Mutating a minibinder against an SCP domain-containing protein

The target was an SCP domain-containing protein from Clupeocephala, possibly a single domain of it, and the starting design was a 72-residue minibinder.

Target sequence: ETDSSQMRRDKEEALHGAPPLTYNSKMCSEAQKWADECLRIHTLGHSETKDGENVFFKSGSPSVSITGKDAVDAWYSEIKDYNFKKPGFKSGTGHFTQVVWKESKELGLGMATDGRMAFVVGQYRPPGNFSNPGQFEANVLPKSKFM

Starting design: MRRGRGRVRVESPDGTPPYDLTVVIDENGDVVERTMTLEPNPRRYRPVPLESPRARRVREEARRLAEEEARR

Modelled complex:
């Protein structure tokens, strides 16, 4: 789930003009450590990383069915609330903007599960979501603009 | 009753990140899925416990919304 298939889905979502993200194995190890910790303490939270970070929790009954696609789809789905005519940070859109952030080059993914609950952690380097003037305009592009 | 989905947005008055919680119920009204996302932020937020009185109230609200959706 953190293999090349996961990378390909991330690249397809990056049709917003972002270069393909490259997995970084050390970042994957760090994301995995944090996912393991969230599972151990039954708590979803952000780590102390300086990378951009998206986190996702899912549980299921009688068991959880999850792929890395579930987390990425949930994060990307916030595109529905993002206004490309008024670029900038807006609460409830920040997972999407990090996923497509043009200047982010590397990705670390980790997933931890006990069969009933699962935690997914994605870390992006360099981090996205800077609100300095011009940053969202330059890094969060409409999908059709670079096709 | 059909499958239903309810979503609750929680703002962060207590230092936790804003987050979304979604609950899915089956035809019997049983919860079969929960998902949660936390707003990304470069500043550190306090973690969100999955089990707390607040978490329970949020899940119950999401369940009520899922039931309403299932009946439409």
């Amino acid at each position: 789930e953190t293999d090349s298939s996961q990378m390909r889905r991330d690249k397809e979502e990056a049709l917003h003009g972002a270069p393909p993200l490259t997995y970084n194995s050390k970042m994957c190890s760090e994301a995995q450590k944090w996912a393991d910790e969230c599972l151990r303490i039954h708590t979803l939270g952000h780590s102390e990383t300086k990378d951009g970070e998206n986190v996702f929790f899912k549980s299921g009954s009688p068991s959880v069915s999850i792929t890395g696609k579930d987390a990425v789809d949930a994060w990307y789905s916030e595109i529905k609330d993002y206004n490309f005519k008024k670029p900038g940070f807006k609460s409830g859109t920040g997972h999407f903007t990090q996923v497509v952030w043009k200047e982010s080059k590397e990705l670390g993914l980790g997933m931890a599960t006990d069969g009933r609950m699962a935690f997914v952690v994605g870390q992006y380097r360099p981090p996205g979501n800077f609100s300095n003037p011009g940053q969202f305009e330059a890094n969060v592009l409409p999908k059709s603009k670079f096709m | 009753m059909r499958r239903g989905r309810g979503r609750v947005r929680v703002e962060s008055p207590d230092g936790t990140p804003p987050y979304d919680l979604t609950v899915v119920i089956d035809e019997n009204g049983d919860v079969v899925e929960r998902t949660m996302t936390l707003e990304p932020n470069p500043r550190r937020y306090r973690p969100v416990p999955l089990e707390s009185p607040r978490a329970r109230r949020v899940r119950e609200e999401a369940r009520r919304l899922a039931e309403e959706e299932a009946r439409r």

The binder's third strand ran alongside a target strand, with binder V32, R34 and M36 making backbone hydrogen bonds to target S61, S59 and F57. Binder L38, E39 and P40 continued toward target H46, S91 and H95. Farther along the chain, binder V48 and L50 paired through their backbones with target L44 and H42.

All structures and binding effects here were computed and would need experiments to confirm them. Each design carried one new binder mutation and was compared with the parent, the best design up to that point.

Design 1. On this prediction, A55V made binding stronger. The position lay in the binder's helix, and neither alanine nor valine had a steady contact with the target. The larger side chain may have improved packing within the binder, though the interface offered no explanation. A55V was carried forward.

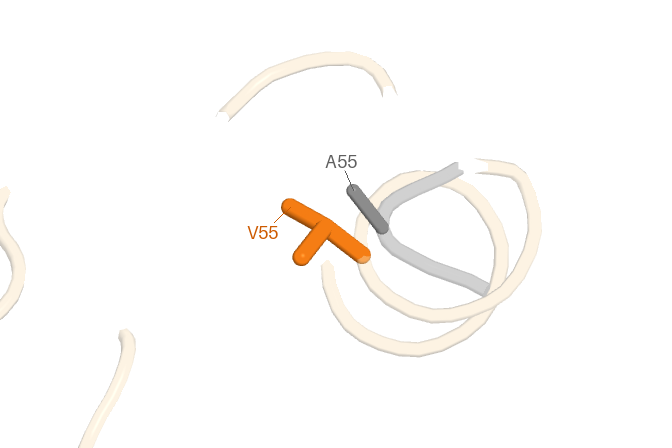
Binder A55V, with no target residue near enough to draw; close-ups show the old side chain in gray, the new one in orange and target residues in blue. The close-ups each come from a single predicted structure, whose polar contacts are dashed; the text counts only contacts that most of the models share.

Design 2. E51D, compared with the parent, produced equivalent predicted binding. This loop residue made no lasting target contact in either form, so shortening the side chain while keeping its charge left the interface with little to respond to. The parent stayed.

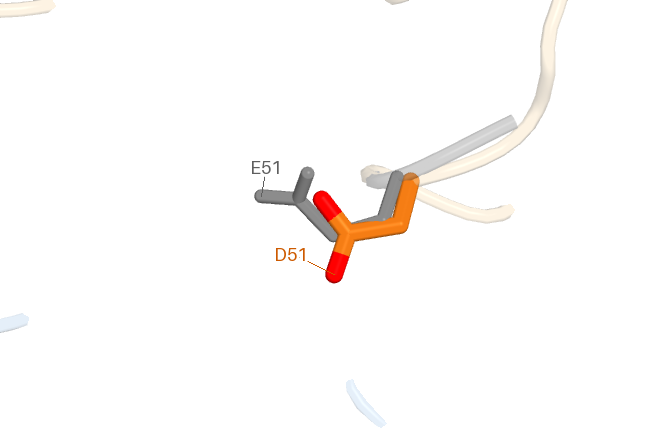
Binder E51D, with no target residue within drawing range.

Design 3. Relative to the parent, L38P was predicted to bind worse. In the third strand, leucine had rested against target L44, G45 and V55. Proline kept L44, V55 and the backbone hydrogen bond to target H95 but lost G45, and binder R34 also lost a hydrogen bond to target S59. The short, rigid ring probably covered the patch less well and may have strained the strand. L38 was retained.

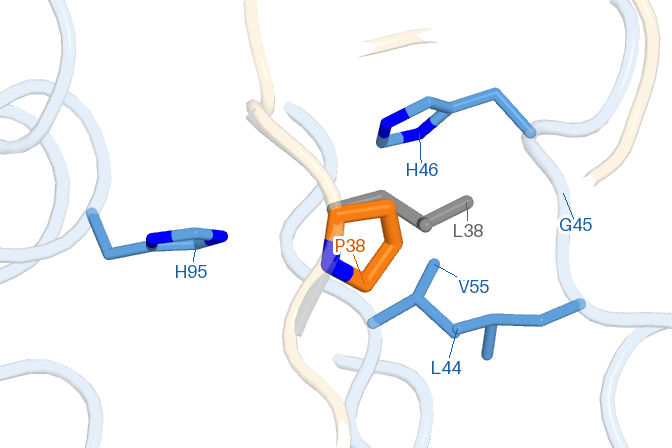
Binder L38P with target L44, G45, H46, V55 and H95.

Design 4. By the calculation, E33Q made binding no different. In the parent, this third-strand glutamate lay against target K58 and formed a salt bridge with it. Glutamine kept the packing without the charge, suggesting that the salt bridge contributed little. The mutation was not adopted.

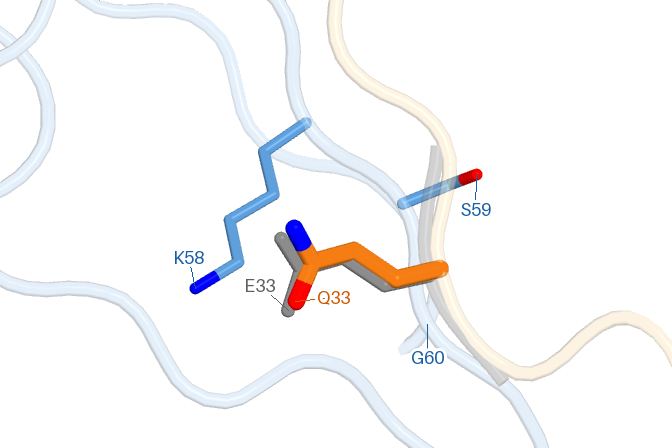
Binder E33Q beside target K58, S59 and G60.

Design 5. E11D gave modelled binding on a par with the parent's. The loop glutamate had only grazed target S91, and the shorter aspartate had no steady contact. So marginal a touch appeared dispensable, and the parent was unchanged.

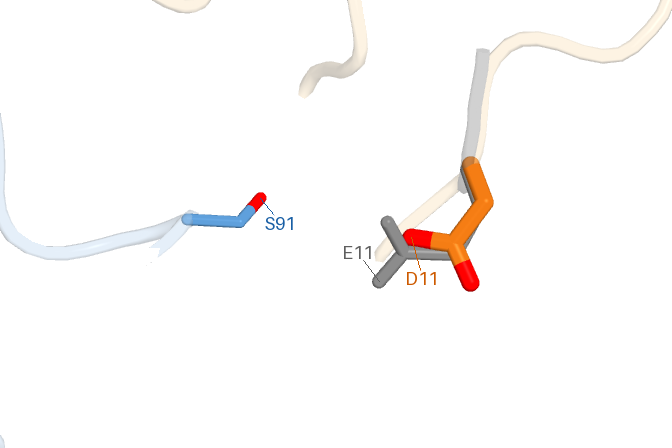
Binder E11D near target S91.

Design 6. Against the parent, E39R was expected to bind far worse. This loop glutamate had made a backbone hydrogen bond to target H46, packed against target F89 and S91, and hydrogen-bonded to S91. With arginine, the binder could not be placed reliably, so its new contacts were unknown. A long, positive side chain plausibly did not suit a site where an acid had accepted a hydrogen bond. It was discarded.

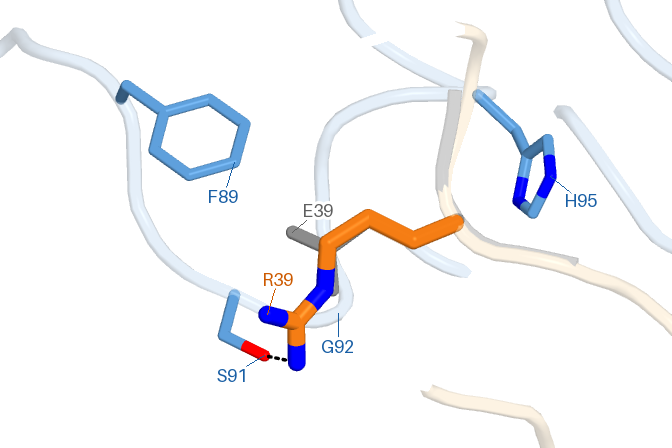
Binder E39R with target F89, S91, G92 and H95.

Design 7. The prediction for E60A was stronger binding. Neither residue at this helix position held a contact with the target. Alanine favors helices and might have steadied the binder's fold, but the contacts did not account for the gain. E60A joined A55V in the parent.

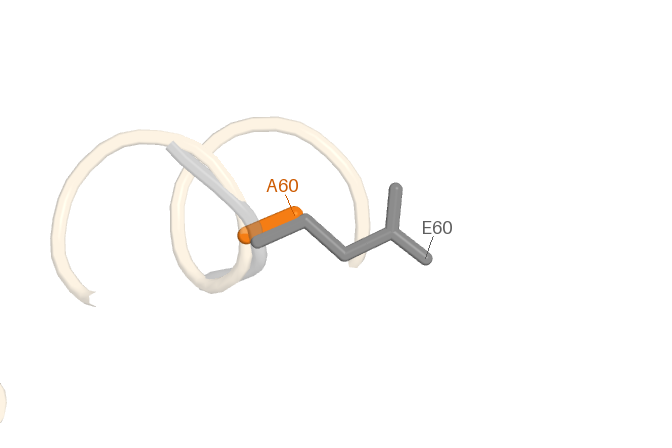
Binder E60A, with no target residue close enough to show.

Design 8. M36F produced much looser computed binding than the parent. Both side chains lay against target L44 and F57, and both residues kept the strand's backbone hydrogen bond to F57. Since the partners were unchanged, the cause was uncertain. Flexible methionine may have fitted a space that a rigid aromatic ring could not occupy comfortably. M36 stayed.

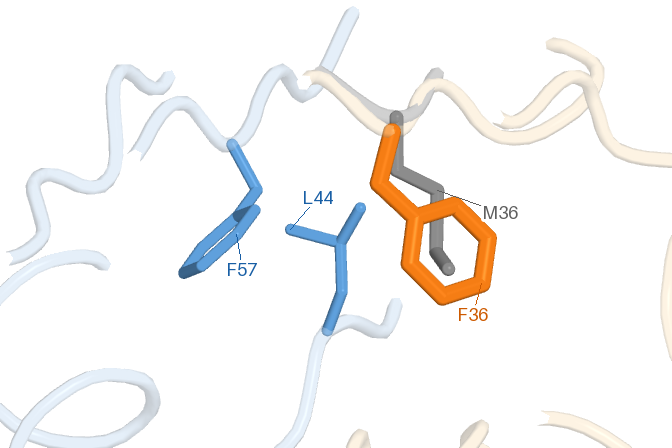
Binder M36F against target L44 and F57.

Design 9. Relative to the parent, P40L was predicted to bind about the same. The loop proline had sat against target G94 and H95. Leucine kept G94 and exchanged H95 for target N129, while binder E39 gained packing against target S91. The new contacts may have offset the lost one. Proline was retained.

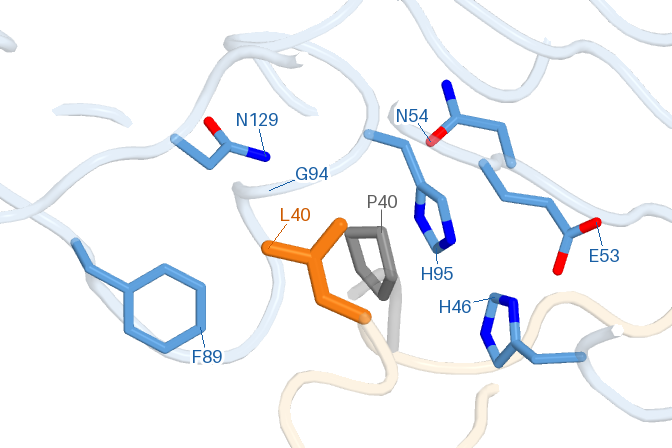
Binder P40L among target residues including G94, H95 and N129.

Design 10. On this prediction, E39D strengthened binding. In the current parent, glutamate touched target F89 and hydrogen-bonded to the backbone of target G92. Aspartate gave up F89, kept the G92 bond and added one to target S91, with its backbone bond to target H46 intact. Binder E33 also gained a salt bridge to target K58. The shorter acid probably placed its carboxylate better against the target loop. E39D was carried forward.

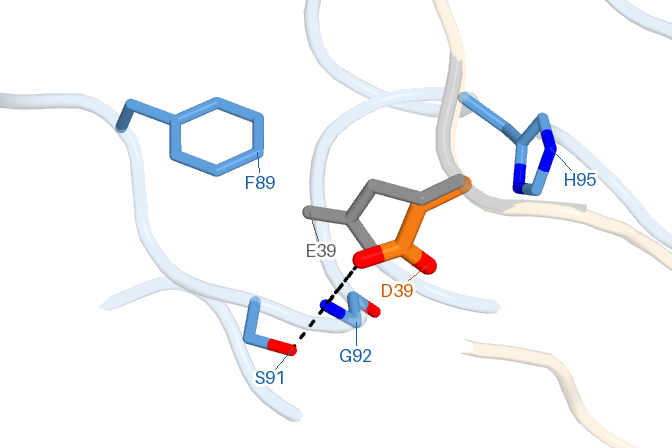
Binder E39D with target F89, S91, G92 and H95.

Design 11. R7V, compared with the parent, gave equivalent modelled binding. The first-strand arginine had been close to the like charge of target K80, whereas valine made no steady contact. The salt bridge from binder E33 to target K58 also disappeared. Either the repulsion was mild or the changes cancelled. The parent stayed.

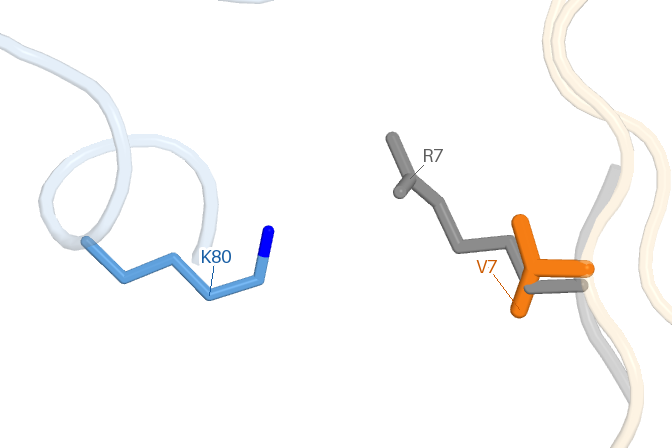
Binder R7V near target K80.

Design 12. Against the parent, V48N was expected to bind worse. The backbone hydrogen bond from this loop position to target L44 survived, so no lost contact explained the result. Valine's branched side chain favors an extended backbone, and asparagine may have held that shape less well. V48 was retained.

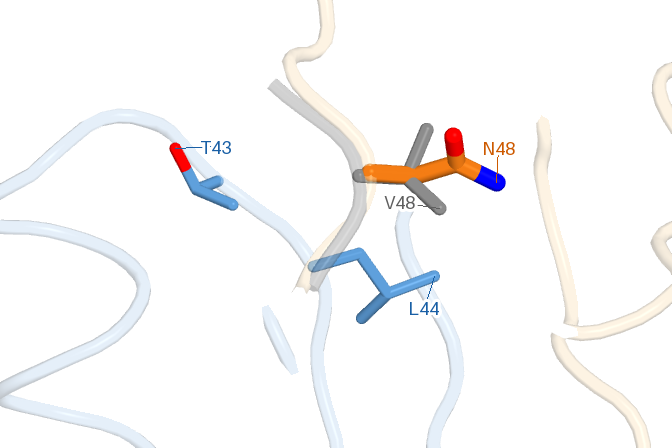
Binder V48N beside target T43 and L44.

Design 13. By the calculation, D39A weakened binding. Alanine preserved the backbone hydrogen bond to target H46 but could not make aspartate's bonds to target S91 and the G92 backbone. Together with the glutamate and arginine results, this suggested that the site preferred a short hydrogen-bond acceptor. D39 stayed.

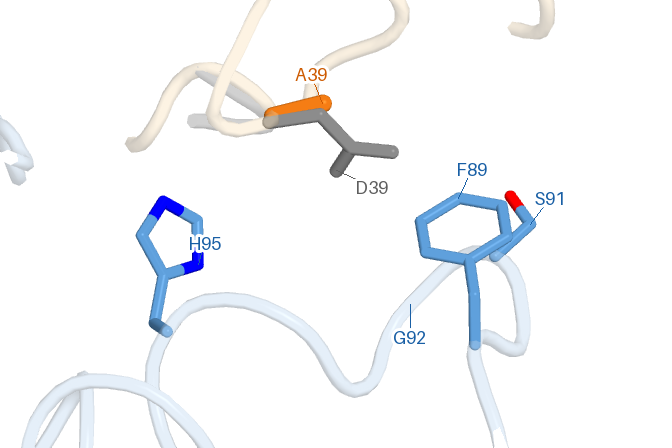
Binder D39A with target F89, S91, G92 and H95.

Design 14. L50K produced far looser predicted binding than the parent. The loop leucine had nestled against target H42, F57 and F119 and made a backbone hydrogen bond to H42. Lysine held none of these contacts, and the binder shifted on the target. Binder P47 lost its packing on target T43, and binder V48 its bond to target L44. The aromatic patch probably could not accommodate a charge, leaving this stretch without its anchor. The mutation was discarded.

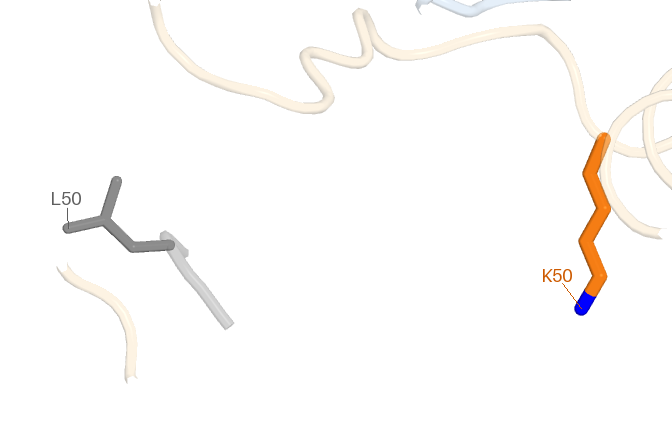
Binder L50K, with the parent overlaid on the mutant's pose and no target residue near enough to draw.

Design 15. Relative to the parent, V48M was predicted to bind much worse. As with asparagine, the backbone bond to target L44 remained, and the contacts did not reveal the cause. Methionine is nonpolar, so hydrophobicity alone seemed insufficient. Both replacements lacked valine's branching next to the backbone, which may have been the useful feature. V48 stayed.

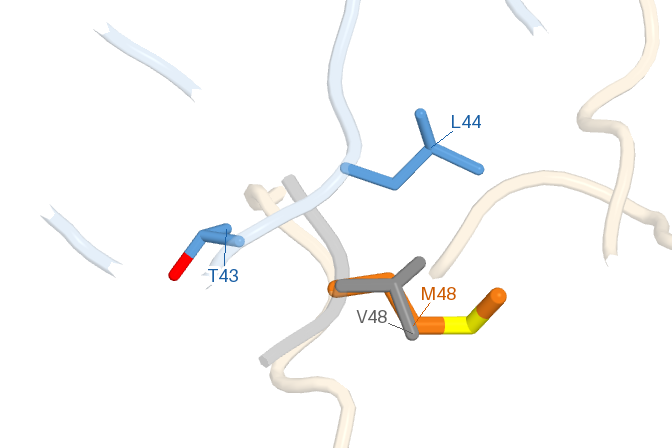
Binder V48M beside target T43 and L44.

Design 16. The prediction for P40A was weaker binding. Alanine still touched target G94 and H95, as proline had. Because leucine had been tolerated here, the ring itself seemed unnecessary, and alanine more likely offered too little nonpolar surface. P40 was retained.

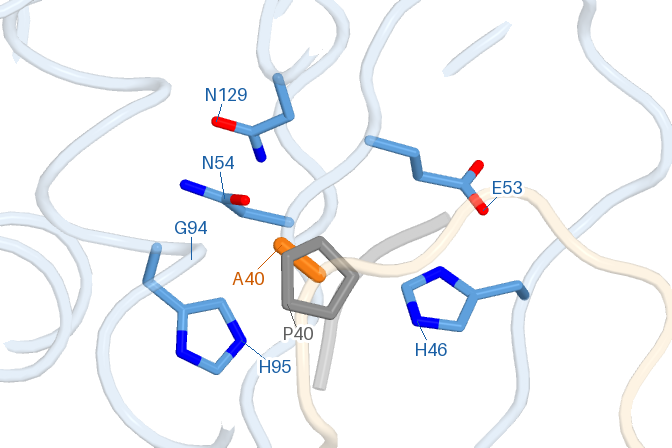
Binder P40A among target residues including G94, H95 and N129.

Design 17. E11R gave computed binding equivalent to the parent's. In this parent the glutamate hydrogen-bonded to target S91, while arginine made no persistent contact. Neither shortening the side chain nor reversing its charge had mattered much, suggesting a peripheral position. The parent was unchanged.

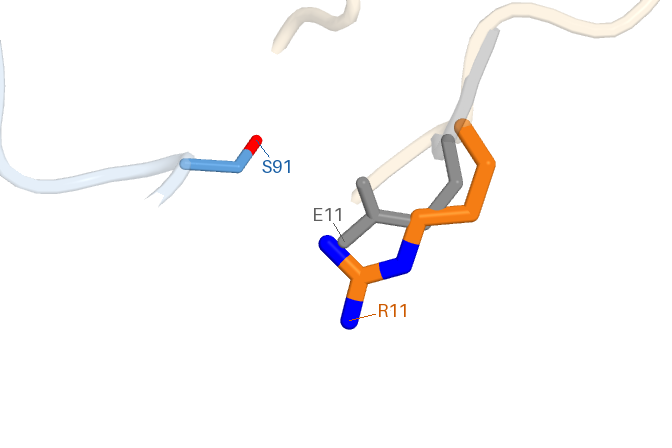
Binder E11R near target S91.

Design 18. Against the parent, Y45S was expected to bind better. The loop tyrosine had no steady target contact, and serine only brushed target H46. That faint touch hardly explained the gain, and removing the bulky ring may instead have let the loop settle more easily. Y45S was carried forward.

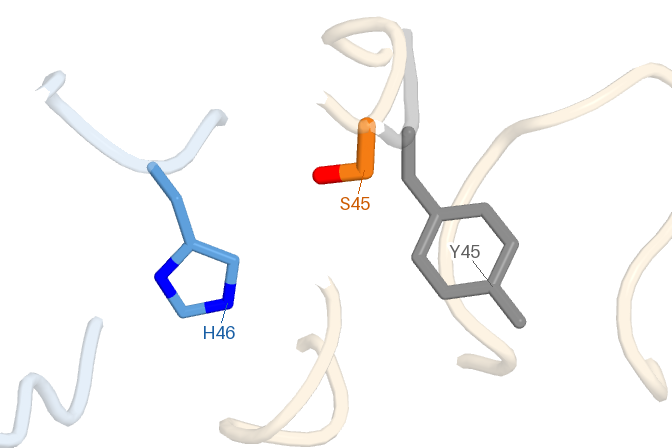
Binder Y45S near target H46.

Design 19. On this prediction, E33R made binding weaker. Arginine lay against target K58 as glutamate had, but brought two positive charges together. Binder D39 picked up a hydrogen bond to target S91, which did not make up the difference. Since neutral glutamine had been tolerated, repulsion was a likelier cause than the missing negative charge. E33 stayed.

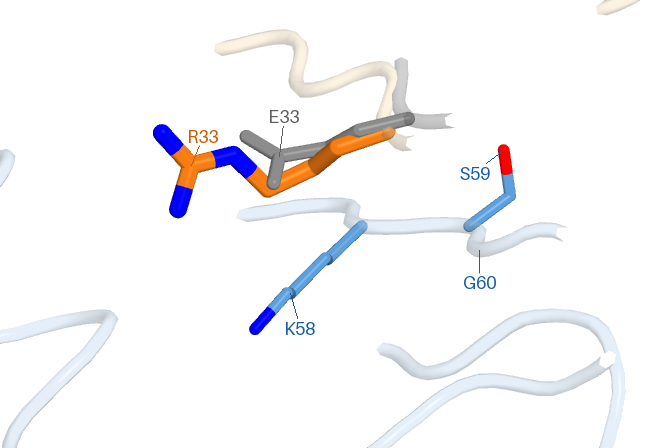
Binder E33R beside target K58, S59 and G60.

The best design overall was design 18, which combined E39D, Y45S, A55V and E60A. It was predicted to bind far better than the start, with a confidently modelled interface.

Final design: MRRGRGRVRVESPDGTPPYDLTVVIDENGDVVERTMTLDPNPRRSRPVPLESPRVRRVRAEARRLAEEEARR

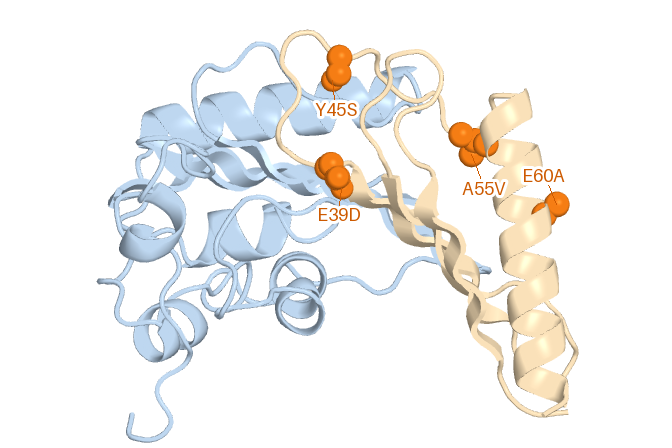
The final complex, with the target in pale blue, the binder in pale orange and the side chains changed from the start as orange spheres.

For this target, the predictions favored a binder strand paired with target F57, S59 and S61, supported by nonpolar side chains of the right shape. These were flexible M36 against target L44 and F57, L38 against target L44, G45 and V55, and L50 against target H42, F57 and F119. Binder position 48, bonded to the backbone of target L44, did best with compact, branched valine. Position 40 accepted proline or leucine beside target G94. Position 39 favored a short acid facing target S91 and G92, although only its backbone bond to target H46 was steady in the final model.

The predictions disfavored lysine at binder position 50, arginine at 39 or at 33 beside target K58, phenylalanine at 36, proline at 38, asparagine or methionine at 48, and alanine at 39 or 40. Binder positions 7, 11 and 51 tolerated the changes tried. Serine at 45, valine at 55 and alanine at 60 were favored with little or no target contact, so the binder's own shape may also have mattered.